Researcher: The target is a CENP-V/GFA domain-containing protein from Agaricineae, possibly just one domain of it: MSSSSSSSSPKVRKGSCLCQAIKYEVTGEPITFRICHCGNCKKASGSSFMSNLFFTGKQIRILTGEDKMKFYPDRNTSSGHALNRHFCTECGSNVFLTPTSPQAIAKDVKIVTTGTLDDPFSTPVKAELFPEQKADWVVGIHVQPSKPKL
The starting binder is a 67-residue minibinder: GLVPRETVLEWAKEIWFEVMHYEATDEELRAFMEDVEANGETFDADVDDELDAQLRRAFRAFLRRQQ

Structure prediction before any mutation:
């Protein structure tokens, strides 16, 4: 039987900041895909929402430009712990977010902004965070069916 | 009237993710629901506060007790 040594490996997707100084890879599928409408995410992105893929840190490898990356410890959070917003110092691209609560650190949560991911992905949006802050002109976000709410 | 336990649980999952940035495990949700019961927290559609605010206060209190 001809072996397909092809294809047992997890898919690798590449990402980069606007100026290409930071390049990274993500391995395997994300844990979840969420859209955030909170004010902090709007300010950080300069958009009406931030689009986020959630991984564990072991799924992410920075290939180049780690020395060009800094973070802003956003302390205006509901958890009482900073959310570190990682950006390229050369071009300003927000590339990663890392929560710093002890629980999130234990889970090794690392968040990738979808705008910096260069390769396509098919993970559906699981949910919208802070939907009460969603701009009314934002339409067409297709969310997976969830259990009924009030 | 009082909000059913199942509804409280589903809301707790969403608030947990918004605050903590990860999906709560069944054990974590169970711990929250046990904390609510142990501290006499109830969620009532007839009180002045919005139900969302009631649940968020209970969740923040729970998180403080986990420290």
Where does the binder sit, and how firm is the evidence?

Modeller: The binder's helix 1 and the loop after it cover most of the site, while helix 3 lies near the target's C-terminal end. The target offers a greasy patch (Phe54, Leu83, Pro99, Leu129), the charged residues Arg34, Lys107, Glu132 and Lys147, and a tail ending in Pro148 and Leu150. Binder Phe17 sits on the greasy patch, and binder Glu23 pairs with target Arg34. Every structure and every binding outcome here is computed; nothing has been measured. Below, the changed positions are always the binder's, and the starting design is the first reference.

Researcher: Take Y22R/E23S, in the loop after helix 1. What do those residues do?

Modeller: Tyr22 lies against the target's Gln103, Ala104 and Lys107, and Glu23 makes a salt bridge with target Arg34. With both changed, the predicted effect is strongly negative, and the reference stays. The model no longer places the binder reliably, so there are no new contacts to read. Arg22 would bring positive charge towards Lys107 and Ser23 cannot pair with Arg34, which may both hurt, but the pair doesn't separate them.

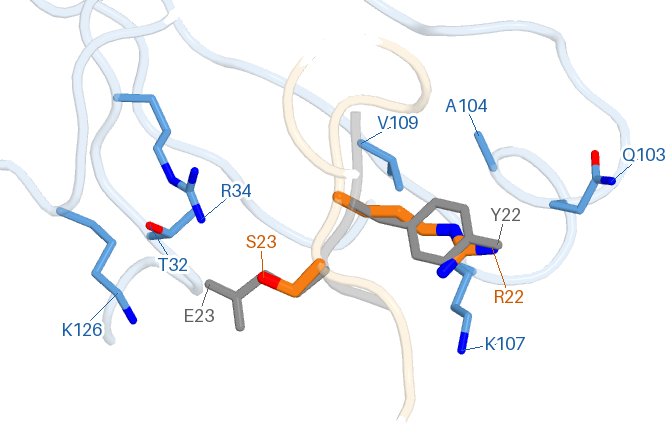
Y22R/E23S laid onto the reference pose, with the old side chains gray, the new ones orange and target residues including Arg34, Gln103, Ala104 and Lys107 blue. Each close-up shows one of several predicted models, with close polar atoms joined by dashes; the text goes by what most predictions agree on, which may be fewer bonds.

Researcher: And F17Q/Y22Q, which swaps two aromatics for glutamine?

Modeller: Phe17, on helix 1, packs against the target's Thr32, Arg34, Phe54 and Leu129; Tyr22 covers Gln103, Ala104 and Lys107. The modelled interaction gets much weaker, so the reference is unchanged. Again no dependable binding position emerges. Glutamine is polar and lacks an aromatic ring, probably a poor trade on a greasy surface, though the shares of the two changes are unknown.

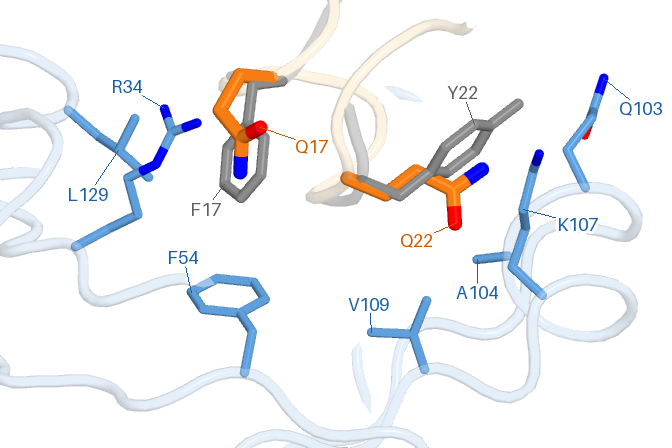
F17Q/Y22Q laid onto the reference pose, near target residues Arg34, Phe54, Gln103, Lys107 and Leu129.

Researcher: What if position 17 stays greasy but its neighbour flips charge, as in F17L/E18R?

Modeller: Phe17 has the contacts just described. Glu18 packs on target Leu129 and Phe130, and its side chain hydrogen-bonds to the backbone of Phe130. This double change is predicted to bind far more weakly, and the reference holds. The binder's placement is lost once more. Leucine is smaller than phenylalanine and has no ring, while arginine reverses the charge at 18; either could contribute.

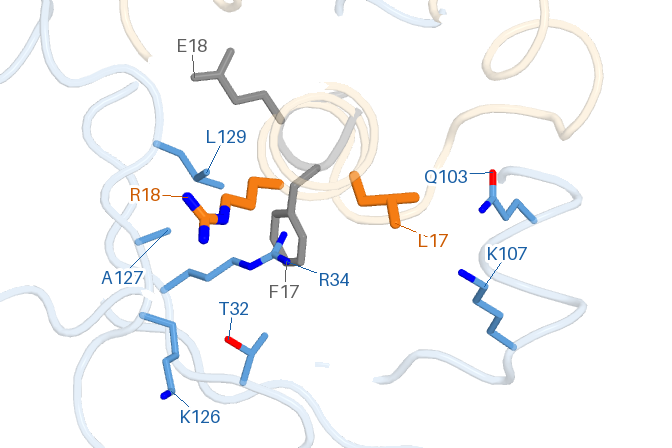
F17L/E18R in close-up, with target residues including Thr32, Arg34, Lys126 and Leu129.

Researcher: Next is E10R/Y22G. Does Glu10 matter at the start?

Modeller: Only marginally: from helix 1 it just reaches target Lys149. Tyr22 is the more engaged of the two, resting on Gln103, Ala104 and Lys107. The predicted effect of the combination is strongly negative, leaving the reference in place. No trustworthy pose remains. Glycine has no side chain to cover that surface, and Arg10 would put positive charge near Lys149, so both changes are plausible culprits.

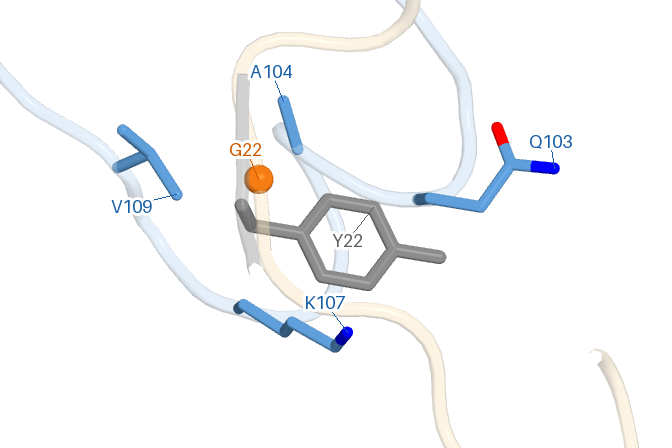
The Y22G change in close-up, with target residues Gln103, Ala104, Lys107 and Val109.

Researcher: Try a single change on helix 1, W11Y. What does the tryptophan hold?

Modeller: Trp11 packs on target Leu150, near the C-terminal end. Changing it to tyrosine leaves the predicted binding about level, so the reference stays. Tyr11 still touches Leu150 and adds Lys147. Both side chains are aromatic, which may be why one can stand in for the other.

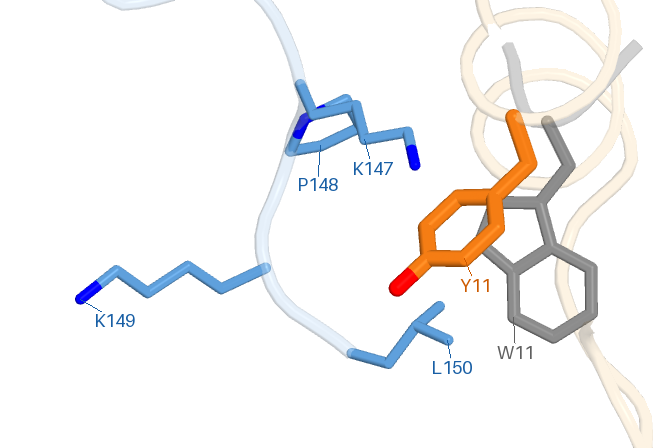
W11Y in close-up, with target residues Lys147, Pro148, Lys149 and Leu150.

Researcher: Now E18Q. That removes the charge at 18 but keeps a similar size.

Modeller: Glu18 packs on target Leu129 and Phe130 and hydrogen-bonds to Phe130's backbone. The modelled interaction is essentially unchanged, and the reference is kept. Gln18 retains only the packing on Leu129. Its similar size and polarity may explain the tolerance, and suggest that the negative charge is not essential here.

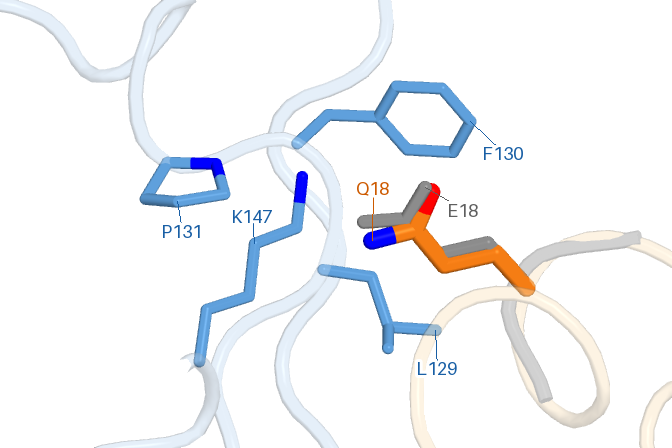
E18Q in close-up, with target residues Leu129, Phe130, Pro131 and Lys147.

Researcher: Moving to helix 3, what about D52R?

Modeller: Asp52 has no steady contact with the target. Replace it with arginine and the design is predicted to bind much more tightly, so D52R becomes the reference. Arg52 packs on target Pro131, although it also sits near the like-charged Lys147. Elsewhere, Asp48 gains a side-chain hydrogen bond to Leu150's backbone and Arg56 packs on Phe130, while Glu18 loses its contacts with Leu129 and Phe130's backbone. The likely benefit is reach: arginine is longer than aspartate and touches a surface left empty before.

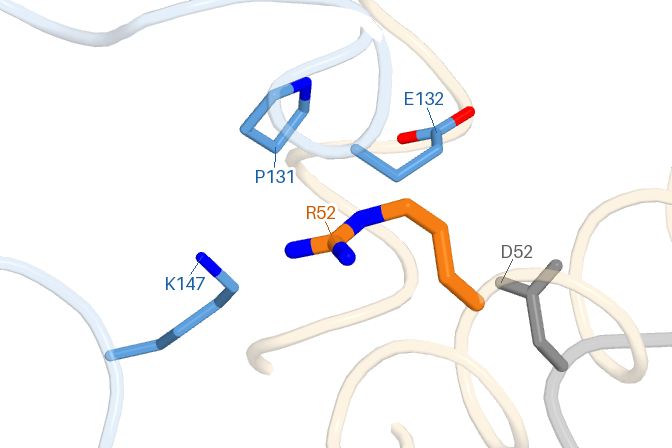
D52R in close-up, with target residues Pro131, Glu132 and Lys147.

Researcher: With D52R in place, consider V47T, in the loop before helix 3.

Modeller: Val47 only grazes target Leu150. Threonine there makes no real difference to the predicted binding; the reference stands. Thr47 grazes the same leucine. The two side chains are close in size and the contact is slight, so a small response is unsurprising.

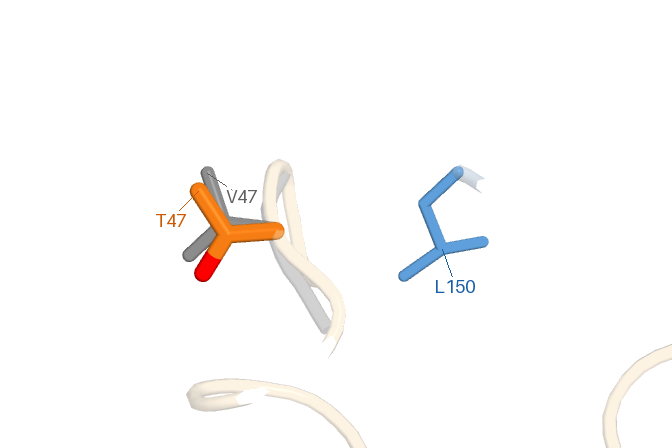
V47T in close-up, with target residue Leu150.

Researcher: I15A/V36A trims two side chains, on helices 1 and 2. Do they face the target?

Modeller: Neither Ile15 nor Val36 has a steady target contact. Even so, the predicted effect is strongly negative, and the reference doesn't move. The alanines touch nothing on the target either, but contacts shift elsewhere: Asp48 loses its bond to Leu150's backbone and Leu51 its packing on Leu150, while Glu18 regains its Phe130 backbone bond. Direct contacts at the changed positions don't explain the drop. Lost greasy bulk might weaken the binder's own packing, but that is a guess about the pair.

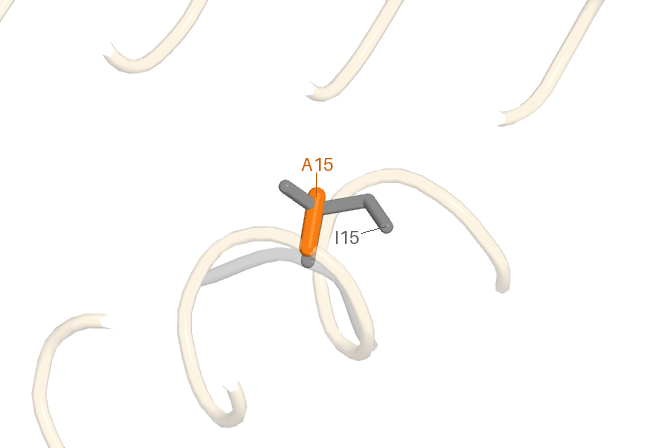
I15A in close-up, where no target residue is near enough to be drawn.

Researcher: What does E14D/H21L put at stake?

Modeller: Glu14, on helix 1, forms a salt bridge with target Lys147. His21, in the following loop, packs on Phe54, Leu83 and Pro99. The pair is predicted to bind far more weakly, so the reference remains D52R. The model gives no reliable position for the complex. Aspartate keeps the charge but is shorter, so it may reach Lys147 less well; whether H21L helps or harms cannot be told from this pair.

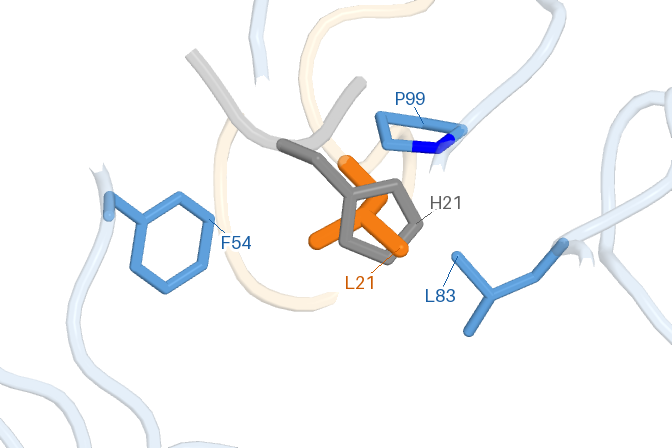
The H21L change in close-up, with target residues Phe54, Leu83 and Pro99.

Researcher: How about T7I, near the start of helix 1?

Modeller: In the reference, Thr7 barely reaches target Leu150. With isoleucine, predicted binding comes out about the same, and the reference is retained. Ile7 lightly touches both Pro148 and Leu150. The added greasy surface finds only slight contact, which fits the flat result.

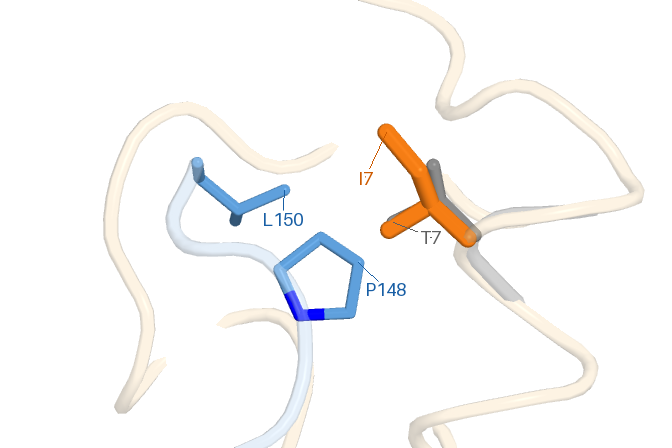
T7I in close-up, with target residues Pro148 and Leu150.

Researcher: Position 11 again, but with a small acid: W11D.

Modeller: In the D52R reference, Trp11 packs on target Lys147 and its side chain hydrogen-bonds to Pro148's backbone. The change to aspartate makes the modelled interaction weaker, and the reference is kept. Asp11 has no steady target contact, and Leu51 also comes away from Leu150, though Glu18 regains contact with Leu129 and Phe130's backbone. Aspartate lacks the aromatic surface that tryptophan and tyrosine share, a likely reason for the loss.

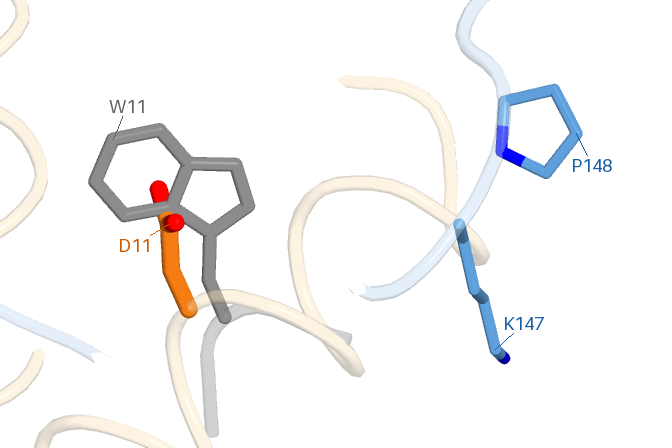
W11D in close-up, with target residues Lys147 and Pro148.

Researcher: F17Y/R56K looks conservative at both positions. Is it?

Modeller: By chemical class, yes. Phe17 packs on target Thr32, Arg34, Phe54 and Leu129; Arg56, on helix 3, packs on Phe130 and pairs with Glu132. Yet the predicted effect is strongly negative, so the reference is not replaced. Tyr17 misses Leu129, and Lys56 keeps the salt bridge but not the packing on Phe130. Binder Glu23 also loses its pairing with Arg34, which Glu14 takes up instead. Tyrosine's added hydroxyl may suit the greasy patch poorly, but R56K could share the blame.

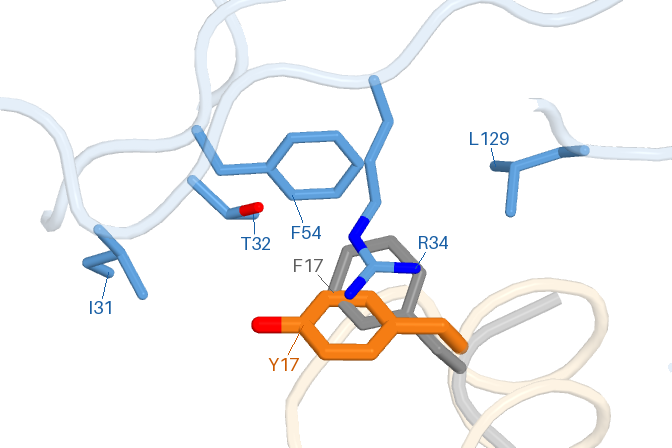
F17Y in close-up, with target residues Ile31, Thr32, Arg34, Phe54 and Leu129.

Researcher: Would lysine serve as well as arginine at 52? That is R52K.

Modeller: Arg52 packs on target Pro131 and lies near Lys147. Lysine keeps the positive charge, but is predicted to bind more weakly, and arginine stays in the reference. Lys52 forms a salt bridge with Glu132 and no longer packs on Pro131. This suggests that charge alone doesn't account for arginine's advantage; its larger side chain may matter.

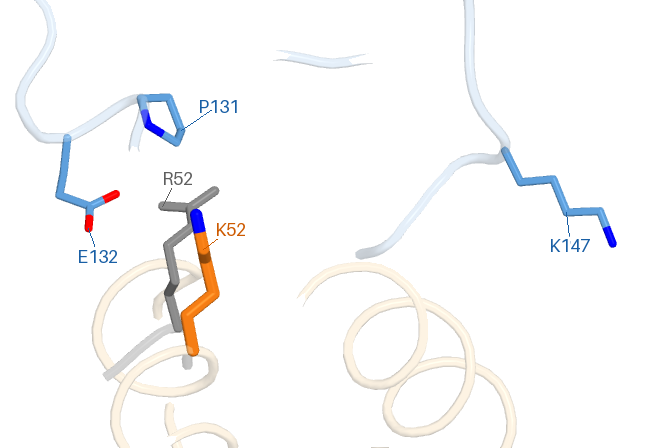
R52K in close-up, with target residues Pro131, Glu132 and Lys147.

Researcher: F17H/D49N puts another ring at 17 and removes a charge on helix 3. What happens?

Modeller: Phe17 has its usual greasy contacts, and Asp49 sits close to the like-charged target Glu132. Together the changes have a negative predicted effect, and the reference persists. His17 hydrogen-bonds to Arg34 and packs on it and Phe54, but misses Thr32 and Leu129. Asn49 just grazes Glu132. Histidine is more polar than phenylalanine, which may cost more than its new bond returns; D49N's part remains unresolved.

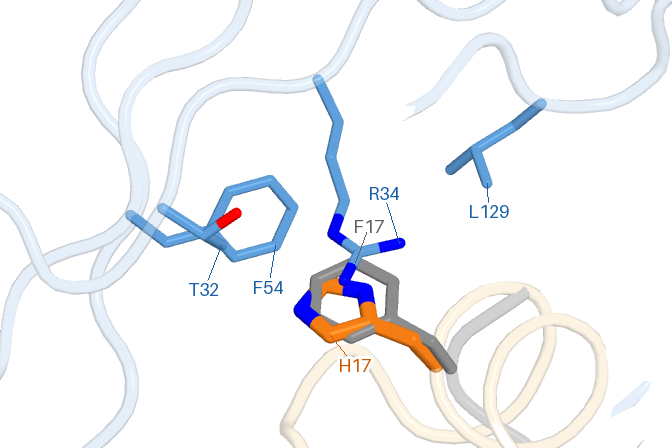
F17H in close-up, with target residues Thr32, Arg34, Phe54 and Leu129.

Researcher: And E18I, a greasy residue where glutamate sits?

Modeller: In this reference, Glu18 packs on target Phe130. Isoleucine makes the modelled interaction much weaker, so Glu18 stays. Ile18 still packs on Phe130, while Asp48 loses its hydrogen bond to Leu150's backbone. The surviving contact doesn't explain so large a fall. One possibility is that this spot favors a polar side chain, which would fit glutamine's neutral result.

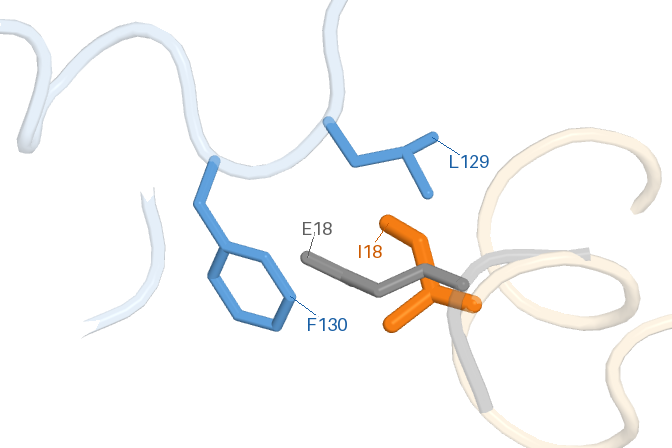
E18I in close-up, with target residues Leu129 and Phe130.

Researcher: Y22F/R52Y changes the loop and helix 3 together. What are the trade-offs?

Modeller: Tyr22 rests on target Gln103, Ala104 and Lys107; Arg52 packs on Pro131 near Lys147. The double change is predicted to bind more weakly, and the reference is retained. Phe22 keeps those contacts and adds Val109. Tyr52 packs on Pro131 and Lys147 and hydrogen-bonds to Lys147. The contacts look at least as full as before, so they don't explain the result, nor show which change is responsible.

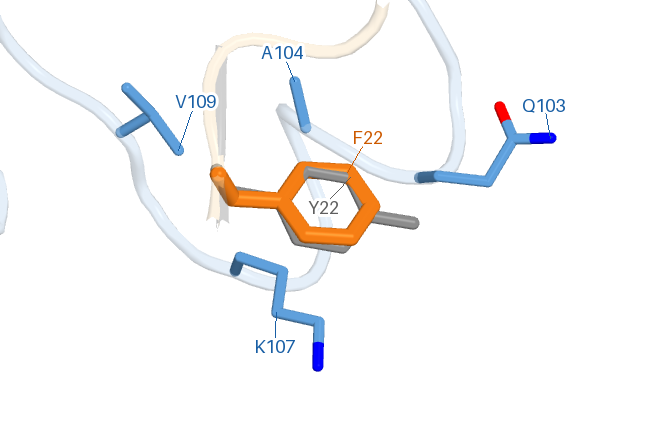
Y22F in close-up, with target residues Gln103, Ala104, Lys107 and Val109.

Researcher: T7I/H21L pairs two changes already seen in other settings. How does it come out?

Modeller: Thr7 barely meets target Leu150, and His21 packs on Phe54, Leu83 and Pro99. The predicted effect is positive, and D52R/T7I/H21L becomes the reference. Ile7 now packs on Pro148, as does Glu10, while Leu21 keeps all three of histidine's contacts. Leucine is greasier than histidine, which may suit that patch. T7I alone was neutral, so H21L probably contributes, but the two may depend on each other.

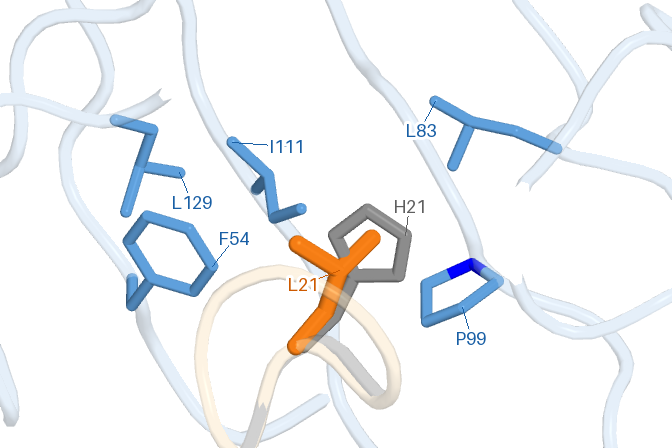
H21L in close-up, with target residues Phe54, Leu83, Pro99, Ile111 and Leu129.

Researcher: Does W11Y behave differently against this reference?

Modeller: Trp11 packs on target Lys147 and hydrogen-bonds to Pro148's backbone. Tyrosine again leaves the predicted binding about equal, so Trp11 stays. Tyr11 packs on Lys149 and bonds to Leu150's backbone, while Glu10 loses Pro148 and Glu14 loses Lys147. An aromatic ring with a polar group seems adequate here, even as the contacts rearrange.

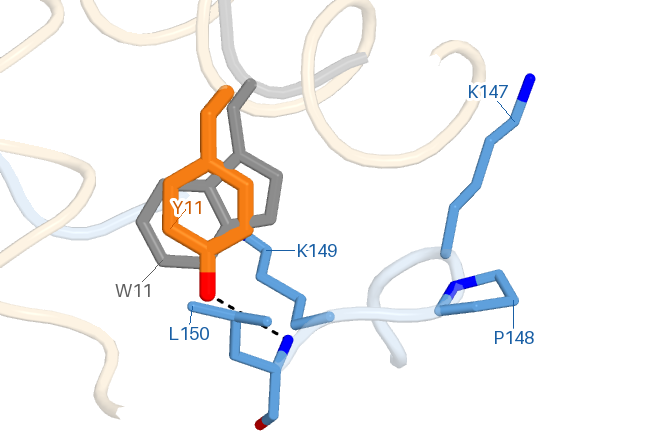
W11Y in close-up, with target residues Lys147, Pro148, Lys149 and Leu150.

Researcher: Which design leads, then?

Modeller: The start carrying D52R, T7I and H21L, with a large predicted improvement over the original: GLVPREIVLEWAKEIWFEVMLYEATDEELRAFMEDVEANGETFDADVDDELRAQLRRAFRAFLRRQQ

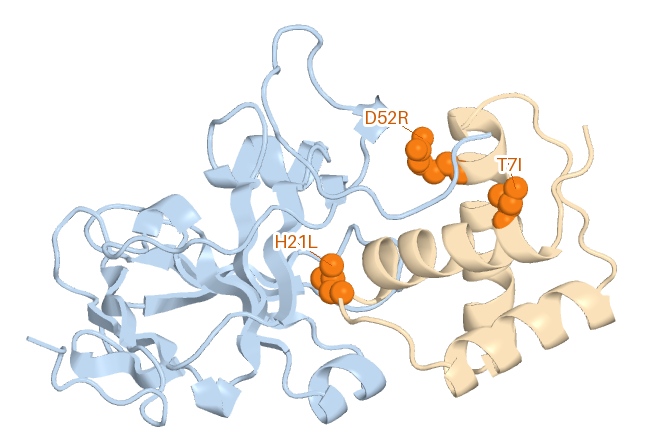
The whole final complex, with the target pale blue, the binder pale orange and the side chains that differ from the start shown as orange spheres.

Researcher: What does this target want from a binder?

Modeller: The predictions favor a greasy centre. Phenylalanine at 17 covers Thr32, Arg34, Phe54 and Leu129, and every design that replaces it fares worse, though always alongside another change. Leucine at 21 appears to suit Phe54, Leu83 and Pro99, at least together with isoleucine at 7. At 22, keep tyrosine over Gln103, Ala104 and Lys107: arginine, glutamine, glycine and phenylalanine all appear in weaker designs, but never alone.

Around that centre, polar groups matter. At 18, glutamate or glutamine is favored and isoleucine is not; arginine was tried only beside F17L. Glutamate at 23 pairs with Arg34 and glutamate at 14 lies against Lys147; keeping both is prudent, although neither was tested alone.

Near the C-terminal end, an aromatic at 11 is favored over aspartate. Arginine at 52, reaching Pro131, gives the clearest single gain; lysine is weaker, and tyrosine is unproven because it came with Y22F. Arginine at 56 touches both Phe130 and Glu132, a reason to keep it, though R56K was never isolated.

Avoid trimming Ile15 and Val36 together, even though neither touches the target. And don't simply count contacts: several weaker designs keep or gain them. These are predicted preferences, and whether any of these designs truly binds remains unknown.